Client: The target is an Ig-like domain-containing protein from Actinomycetes, possibly just one domain of it: MNAEPAESVRETHVPTPRGTVPALPGEVTLRYADGSLLRTPVVWPEITEEQVSQGGTGVEVTGIAWQTSLPVTATVWVRVSDAVQITSLAEESVRTRAGTPPPLPPTVTATYNDGSKDSRIAVDWDPVDPESYAQPGTFPVTGTVAGTDRQALATVTVTE

The starting minibinder is: SKKGGTYKFKVYINIGNYANYDTGKFSKPPYEFNVTMDKNFNVTLDDIKFIGVTLKESDKKPKKVKVSKKEIKKVKKLVLKMLKKLVKKLQ

Predicted complex (target, then binder):
């Protein structure tokens, strides 16, 4: 089957201490209209120490990713402190009707140990068993977030 | 992929730092390239558009930011270097 073009590219967000050039990922995730995902190679321009020398700023770079003509961006968040750790992830509330897959958000908000927040942290949600949303009720879904052992949590409410 | 052993796609390159942390200030990638790649991974850049940031949706005049020939040459060199790296990953 001929592949439809990717609908979107998952955002890349990388925190870094002031003056430290971050390592950017070698792949990005493409999302297709049917909900399928593809990890695809990406190359990024070089980031210099000067570009990350001022804390409290963001640096946006664009890369070239295989199999997409969409813009591919990464945002490097330059911290004012040397502590760059996620301390919490915002819980998500999602509603759906019985029989309809829940519309899980592609990102969540992280809070870091310096109090700063980033609302564009990509989440890889665990697969949802269709039986979980076959009847009214509530159930949790967890997801994986790069840069922390904490799991993202979405509470799904199923209504008639 | 394209019939006849060529692959055509677009790339976007942002040279500057356009985002500020916590301000939401972004600009669109400033350059768009049309790329042709054959089955032997030879790459040609066809067109270069400066797509800059527009201040008004009704404004169709994209010449608000002037780009020197030296800057265009620098961006083209960067894109070709990046494409060479991508090709190595695919092989």
């Amino acid at each position: 089957m001929n592949a439809e073009p990717a609908e979107s590219v998952r955002e890349t967000h990388v925190p870094t201490p002031r003056g430290t050039v971050p390592a950017l990922p070698g792949e990005v995730t493409l999302r297709y209209a049917d909900g399928s995902l593809l990890r695809t190679p990406v190359v990024w321009p070089e980031i210099t120490e000067e570009q990350v020398s001022q804390g409290g700023t963001g640096v946006e770079v664009t890369g070239i990713a295989w199999q997409t003509s969409l813009p591919v961006t990464a945002t490097v968040w330059v911290r004012v402190s040397d502590a760059v750790q996620i301390t919490s992830l915002a819980e998500e509330s999602v509603r759906t009707r019985a029989g309809t897959p829940p519309p899980l958000p592609p990102t969540v908000t992280a809070t870091y140990n310096d109090g700063s927040k980033d609302s564009r942290i990509a989440v890889d949600w665990d697969p949802v068993d269709p039986e979980s949303y076959a009847q009214p009720g509530t159930f949790p879904v967890t997801g994986t977030v790069a840069g922390t052992d904490r799991q993202a949590l979405a509470t799904v409410t199923v209504t008639e | 992929s394209k019939k006849g052993g060529t692959y055509k796609f677009k790339v976007y390159i942002n040279i500057g730092n356009y985002a500020n942390y916590d301000t939401g200030k972004f600009s669109k990638p400033p350059y768009e390239f049309n790329v042709t790649m054959d089955k032997n991974f030879n790459v040609t850049l066809d067109d270069i558009k400066f797509i800059g940031v527009t201040l008004k949706e009704s404004d169709k005049k994209p010449k608000k930011v002037k780009v020197s020939k030296k800057e265009i040459k620098k961006v083209k060199k960067l894109v070709l270097k990046m494409l060479k790296k991508l090709v190595k990953k695919l092989q």

Where do they meet?

Consultant: The binder's second strand lies along the target's Thr62, Ile64 and Ser69 to Pro71. Its helix covers target Pro41 to Pro45, Ile64 and Trp66, while its loops reach target Gln51, Gly58 and Trp77. All structures and outcomes here are computed, and only experiments could confirm them. Each step is compared with the template, the best design so far.

Client: What does isoleucine in place of the binder's Leu86 do?

Consultant: It ranks far worse. From the helix, leucine rests against target Pro41, Val43 and Trp66; with isoleucine, no reliable binding pose emerges. Branching next to the backbone probably suits this hydrophobic patch, or the helix itself, less well.

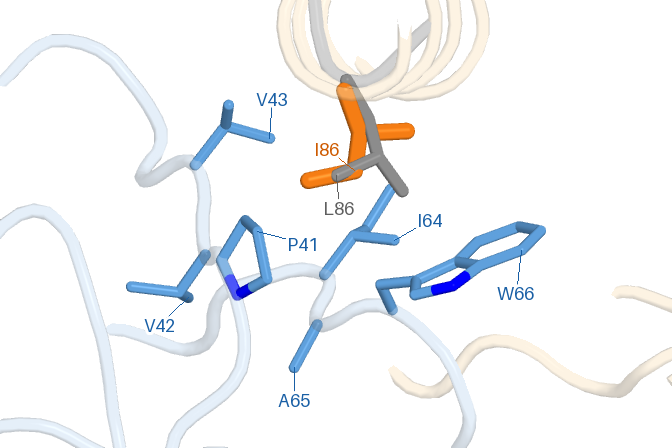
Isoleucine in place of Leu86 near target Pro41, Val43 and Trp66, with the old side chain gray, the new one orange and target residues blue. Only one of the repeated predictions is pictured each time, with dashes for its possible hydrogen bonds; a bond that most other predictions lack is treated as absent in the text.

Client: And alanine in place of Tyr12, on the second strand?

Consultant: That scores below the template. Tyrosine packs against target Leu70 and Pro71 and makes a backbone hydrogen bond to target Thr62. Alanine only grazes Thr62, and binder Pro29 loses its contact there too. The ring likely provides nonpolar coverage that a methyl group cannot.

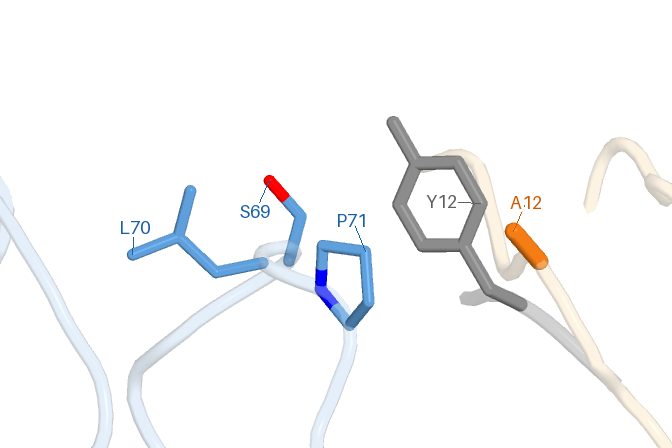
Alanine in place of Tyr12, beside target Ser69, Leu70 and Pro71.

Client: What about isoleucine in place of Leu83 in the helix?

Consultant: The edit is predicted to impair binding. Leucine sits against target Ile64, which isoleucine hardly reaches. The two are equally large, so shape seems to matter.

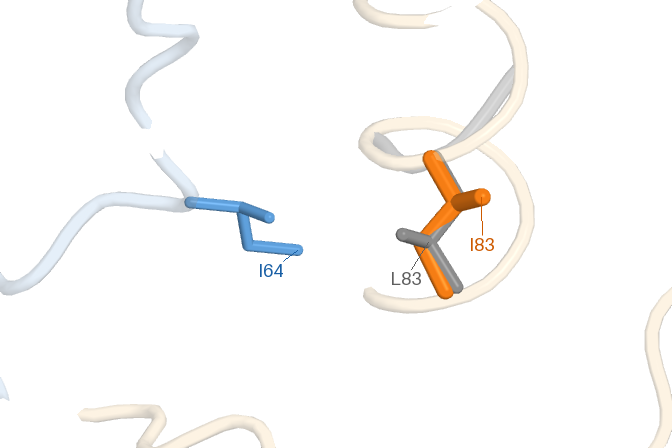
Isoleucine in place of Leu83, beside target Ile64.

Client: Suppose the helix has lysine in place of Met82?

Consultant: That is predicted to destabilize the complex greatly. Methionine nestles among target Val43, Trp44, Pro45, Gly63 and Ile64, whereas the lysine variant cannot be placed with confidence. Burying a charge in this largely nonpolar hollow is presumably costly.

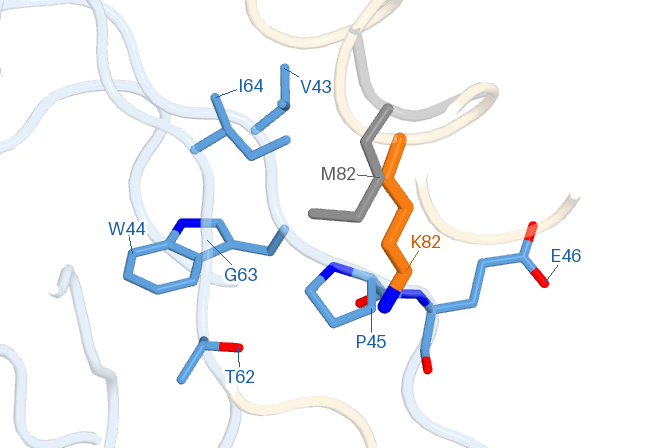
Lysine in place of Met82, overlaid on the template's pose near target Val43, Trp44, Pro45 and Ile64.

Client: How about phenylalanine in place of Lys10, with valine in place of Ala19?

Consultant: Together they score far below the template. Lys10, on the strand, makes a backbone hydrogen bond to target Ser69, and Ala19, in a loop, brushes target Gly58. The variant has no dependable pose, and either edit could be responsible.

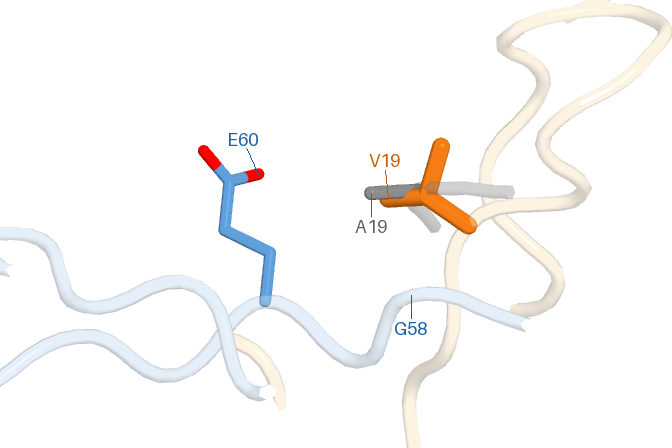
Valine in place of Ala19, near target Gly58 and Glu60.

Client: What happens with methionine in place of Leu90, near the helix's end?

Consultant: It ranks much worse. Methionine keeps leucine's contact with target Trp66 and adds target Pro41. Elsewhere, binder Ala19 gains a backbone hydrogen bond with target Gly58, and binder Tyr21 meets target Arg120. However, binder Tyr12 loses target Leu70, and binder Pro29 loses target Thr62. The longer side chain may shift the binder, though these contacts don't explain so large a drop.

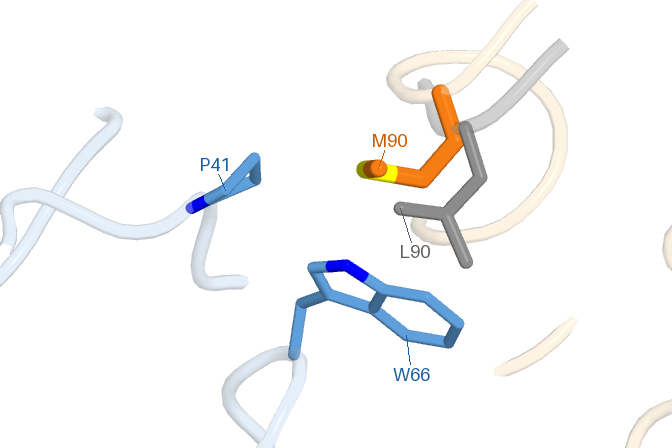
Methionine in place of Leu90, beside target Pro41 and Trp66.

Client: And tryptophan in place of Tyr12, plus phenylalanine in place of Leu86?

Consultant: The pair is predicted to impair binding severely. The original residues cover target Leu70 and Pro71 and the patch around target Val43, respectively; with both enlarged, the pose becomes uncertain. Crowding is plausible at either position.

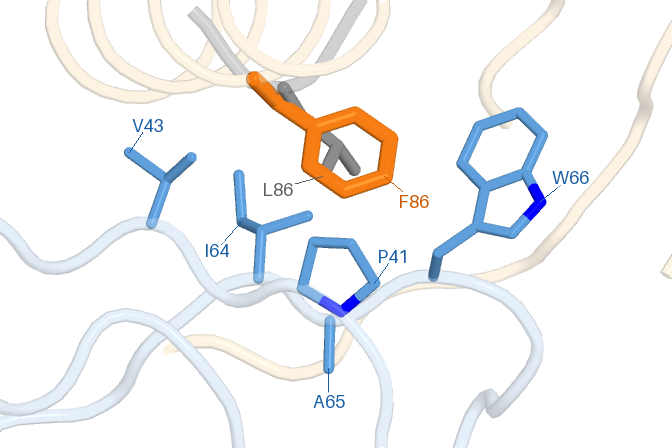
Phenylalanine in place of Leu86, near target Pro41, Val43, Ile64 and Trp66.

Client: What of valine in place of Ile13 and tryptophan in place of Ile15?

Consultant: This step scores far lower, with no convincing pose. In the template, Ile13 on the strand contacts target Ile64, and Ile15 in the adjoining loop skims target Gln51. Lost packing or added bulk could be the cause.

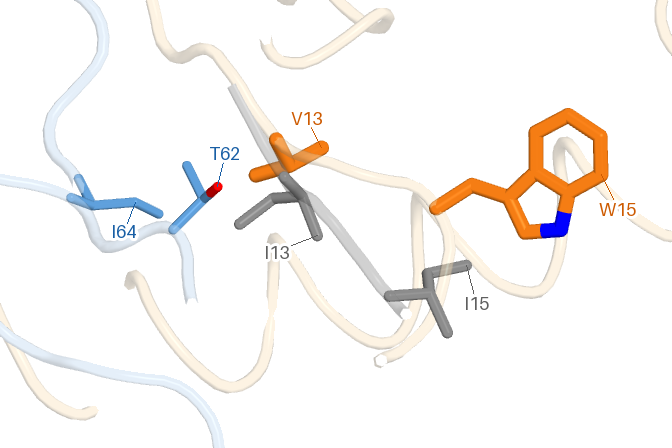
Valine in place of Ile13 and tryptophan in place of Ile15, with target Thr62 and Ile64.

Client: Then valine in place of Gly16, with lysine in place of the binder's Ile51?

Consultant: This ranks better and becomes the template. Gly16 grazes target Glu60, but neither valine nor either residue at binder position 51 holds a steady target contact. Binder Phe26 now packs against target Thr75, while binder Tyr12 loses its hydrogen bond to target Thr62. Both edits lie in loops and may act indirectly; neither can be credited alone.

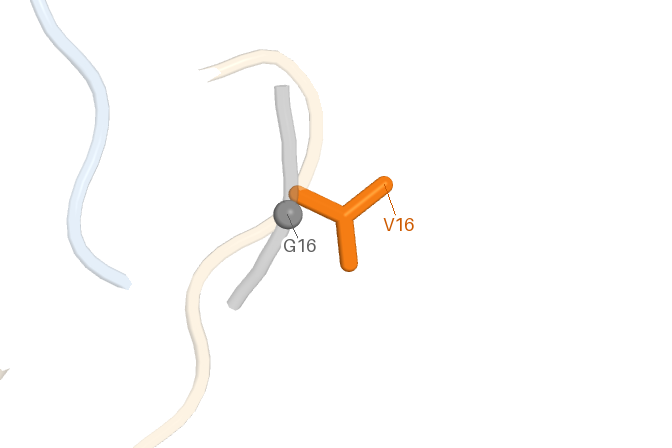
Valine in place of Gly16, with no target residue near enough to draw.

Client: What does glutamate in place of the binder's Leu45 do?

Consultant: It is predicted to destabilize the complex sharply, leaving no trustworthy pose. Leu45, on the fourth strand, has no lasting contact with the target, so the interface offers no explanation. A charge here may disturb the binder's own fold.

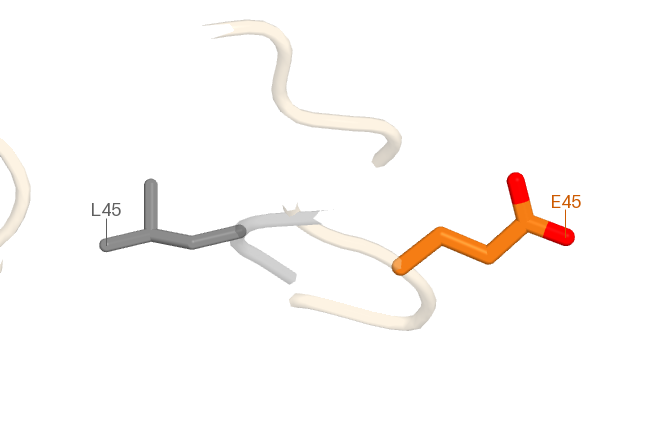
Glutamate in place of Leu45, overlaid on the template's pose, with no target residue close enough to show.

Client: And aspartate in place of Tyr12?

Consultant: That scores far below the template. Tyrosine covers target Leu70 and Pro71, while the aspartate variant finds no clear pose. A short, charged side chain likely suits that nonpolar surface even less than alanine does.

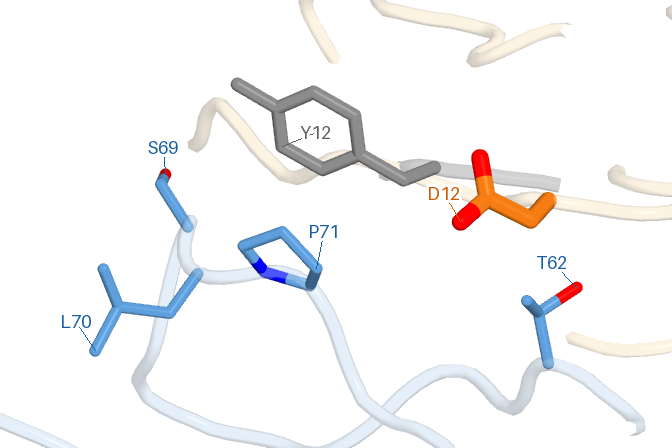
Aspartate in place of Tyr12, overlaid on the template's pose near target Thr62, Leu70 and Pro71.

Client: How do lysine in place of Ile13 and phenylalanine in place of Leu90 fare?

Consultant: They rank far worse. In this template, Ile13 lightly touches target Thr62 and Ile64, and Leu90 leans on target Trp66. The variant cannot be positioned reliably, perhaps because of the charge, the ring or both.

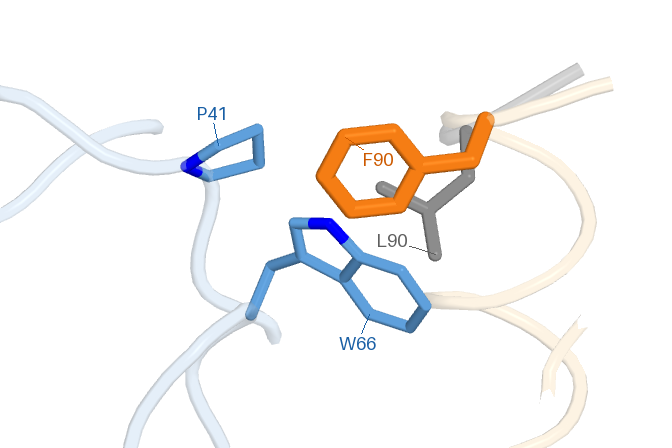
Phenylalanine in place of Leu90, beside target Pro41 and Trp66.

Client: What about glutamine in place of Lys2, with valine in place of Leu90?

Consultant: The ranking is about the same, so the template stays. Position 2, on the first strand, makes no stable target contact either way. Valine retains target Trp66 and adds target Pro41, while binder Leu86 picks up target Ile64. A compact hydrophobic residue seems tolerated here.

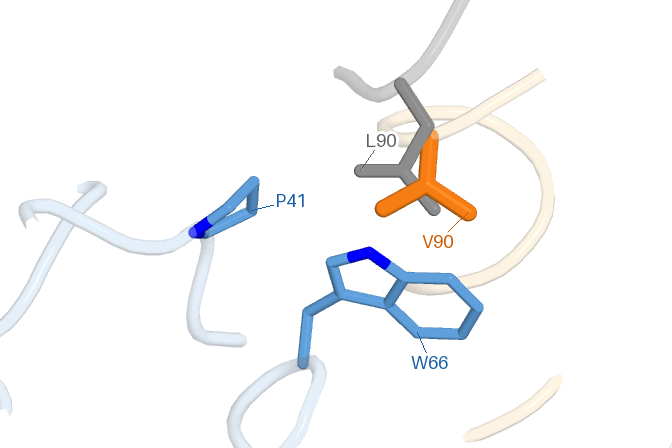
Valine in place of Leu90, beside target Pro41 and Trp66.

Client: And threonine in place of Asn14, just past the second strand?

Consultant: It is predicted to impair binding. Both residues make a backbone hydrogen bond to target Thr62, and binder Tyr12 regains its own. Binder Phe26, however, loses target Thr75. Threonine's branching may reshape the loop at the expense of that packing.

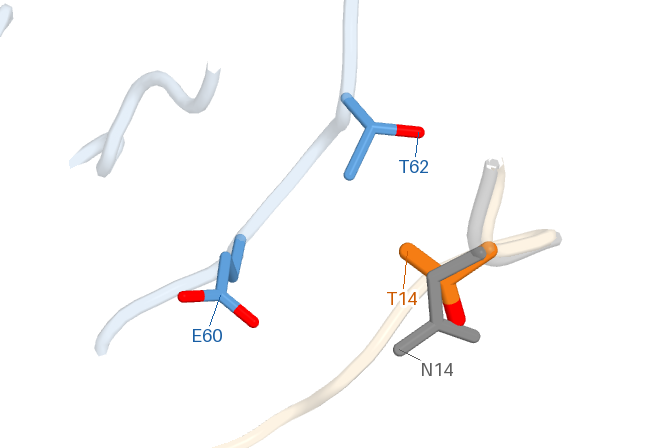
Threonine in place of Asn14, near target Glu60 and Thr62.

Client: What follows from tryptophan in place of Leu90?

Consultant: The variant ranks much worse, and leucine's contact with target Trp66 gives way to an unresolved pose. Alongside the results for methionine, phenylalanine and valine, this suggests little room for anything longer or bulkier than leucine.

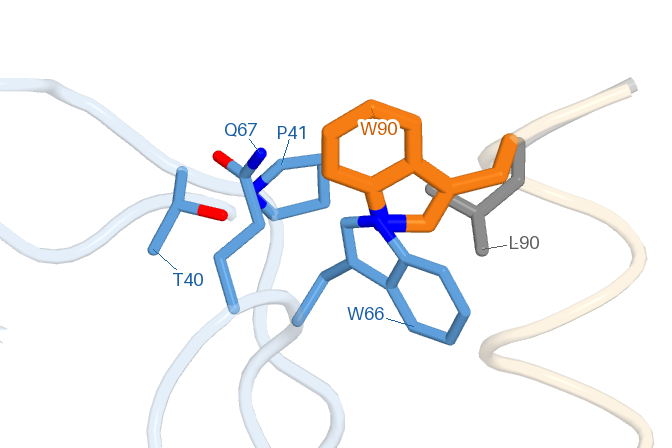
Tryptophan in place of Leu90, near target Pro41, Trp66 and Gln67.

Client: And glutamine in place of Ala19?

Consultant: That is predicted to improve binding and becomes the template. Where alanine only brushes target Gly58, glutamine packs against it and target Trp77, and its backbone hydrogen-bonds with the backbone of Gly58. Binder Val16 also gains contact with target Gln51. The longer side chain probably helps settle the loop against the target's strands.

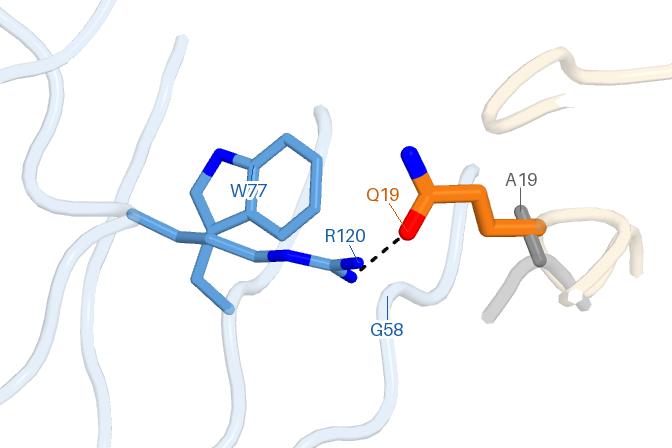
Glutamine in place of Ala19, near target Gly58, Trp77 and Arg120.

Client: Which design is best overall?

Consultant: The one carrying Val16, Gln19 and Lys51, which ranks far better than the start and has a confidently predicted interface: SKKGGTYKFKVYINIVNYQNYDTGKFSKPPYEFNVTMDKNFNVTLDDIKFKGVTLKESDKKPKKVKVSKKEIKKVKKLVLKMLKKLVKKLQ

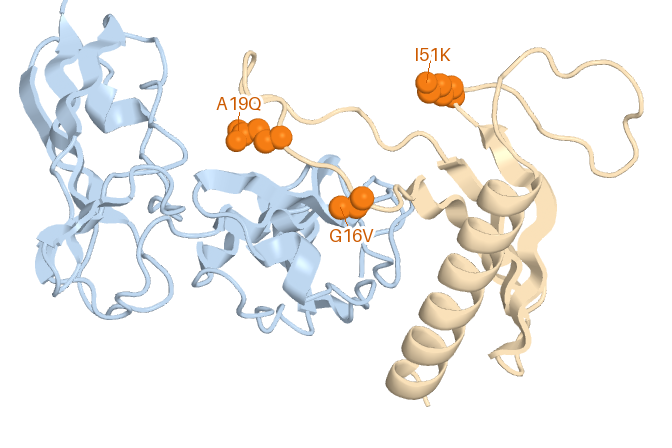
The whole final complex, with the target pale blue, the binder pale orange and side chains that differ from the start as orange spheres.

Client: So what does this target want from a binder?

Consultant: The predictions favor a closely fitted hydrophobic helix face: Met82 in the hollow by target Trp44 and Pro45, Leu83 on target Ile64, Leu86 on target Pro41, Val43 and Trp66, and leucine, or perhaps valine, at position 90. On the strand, they favor Tyr12 over target Leu70 and Pro71, flanked by backbone hydrogen bonds from Lys10 to target Ser69 and Asn14 to target Thr62. In the loops, they favor Gln19 against target Gly58 and Trp77, with Phe26 reaching target Thr75.

They argue against charge at binder positions 12, 45 and 82, alanine at 12, threonine at 14, isoleucine at 83 or 86, and long or bulky side chains at 90.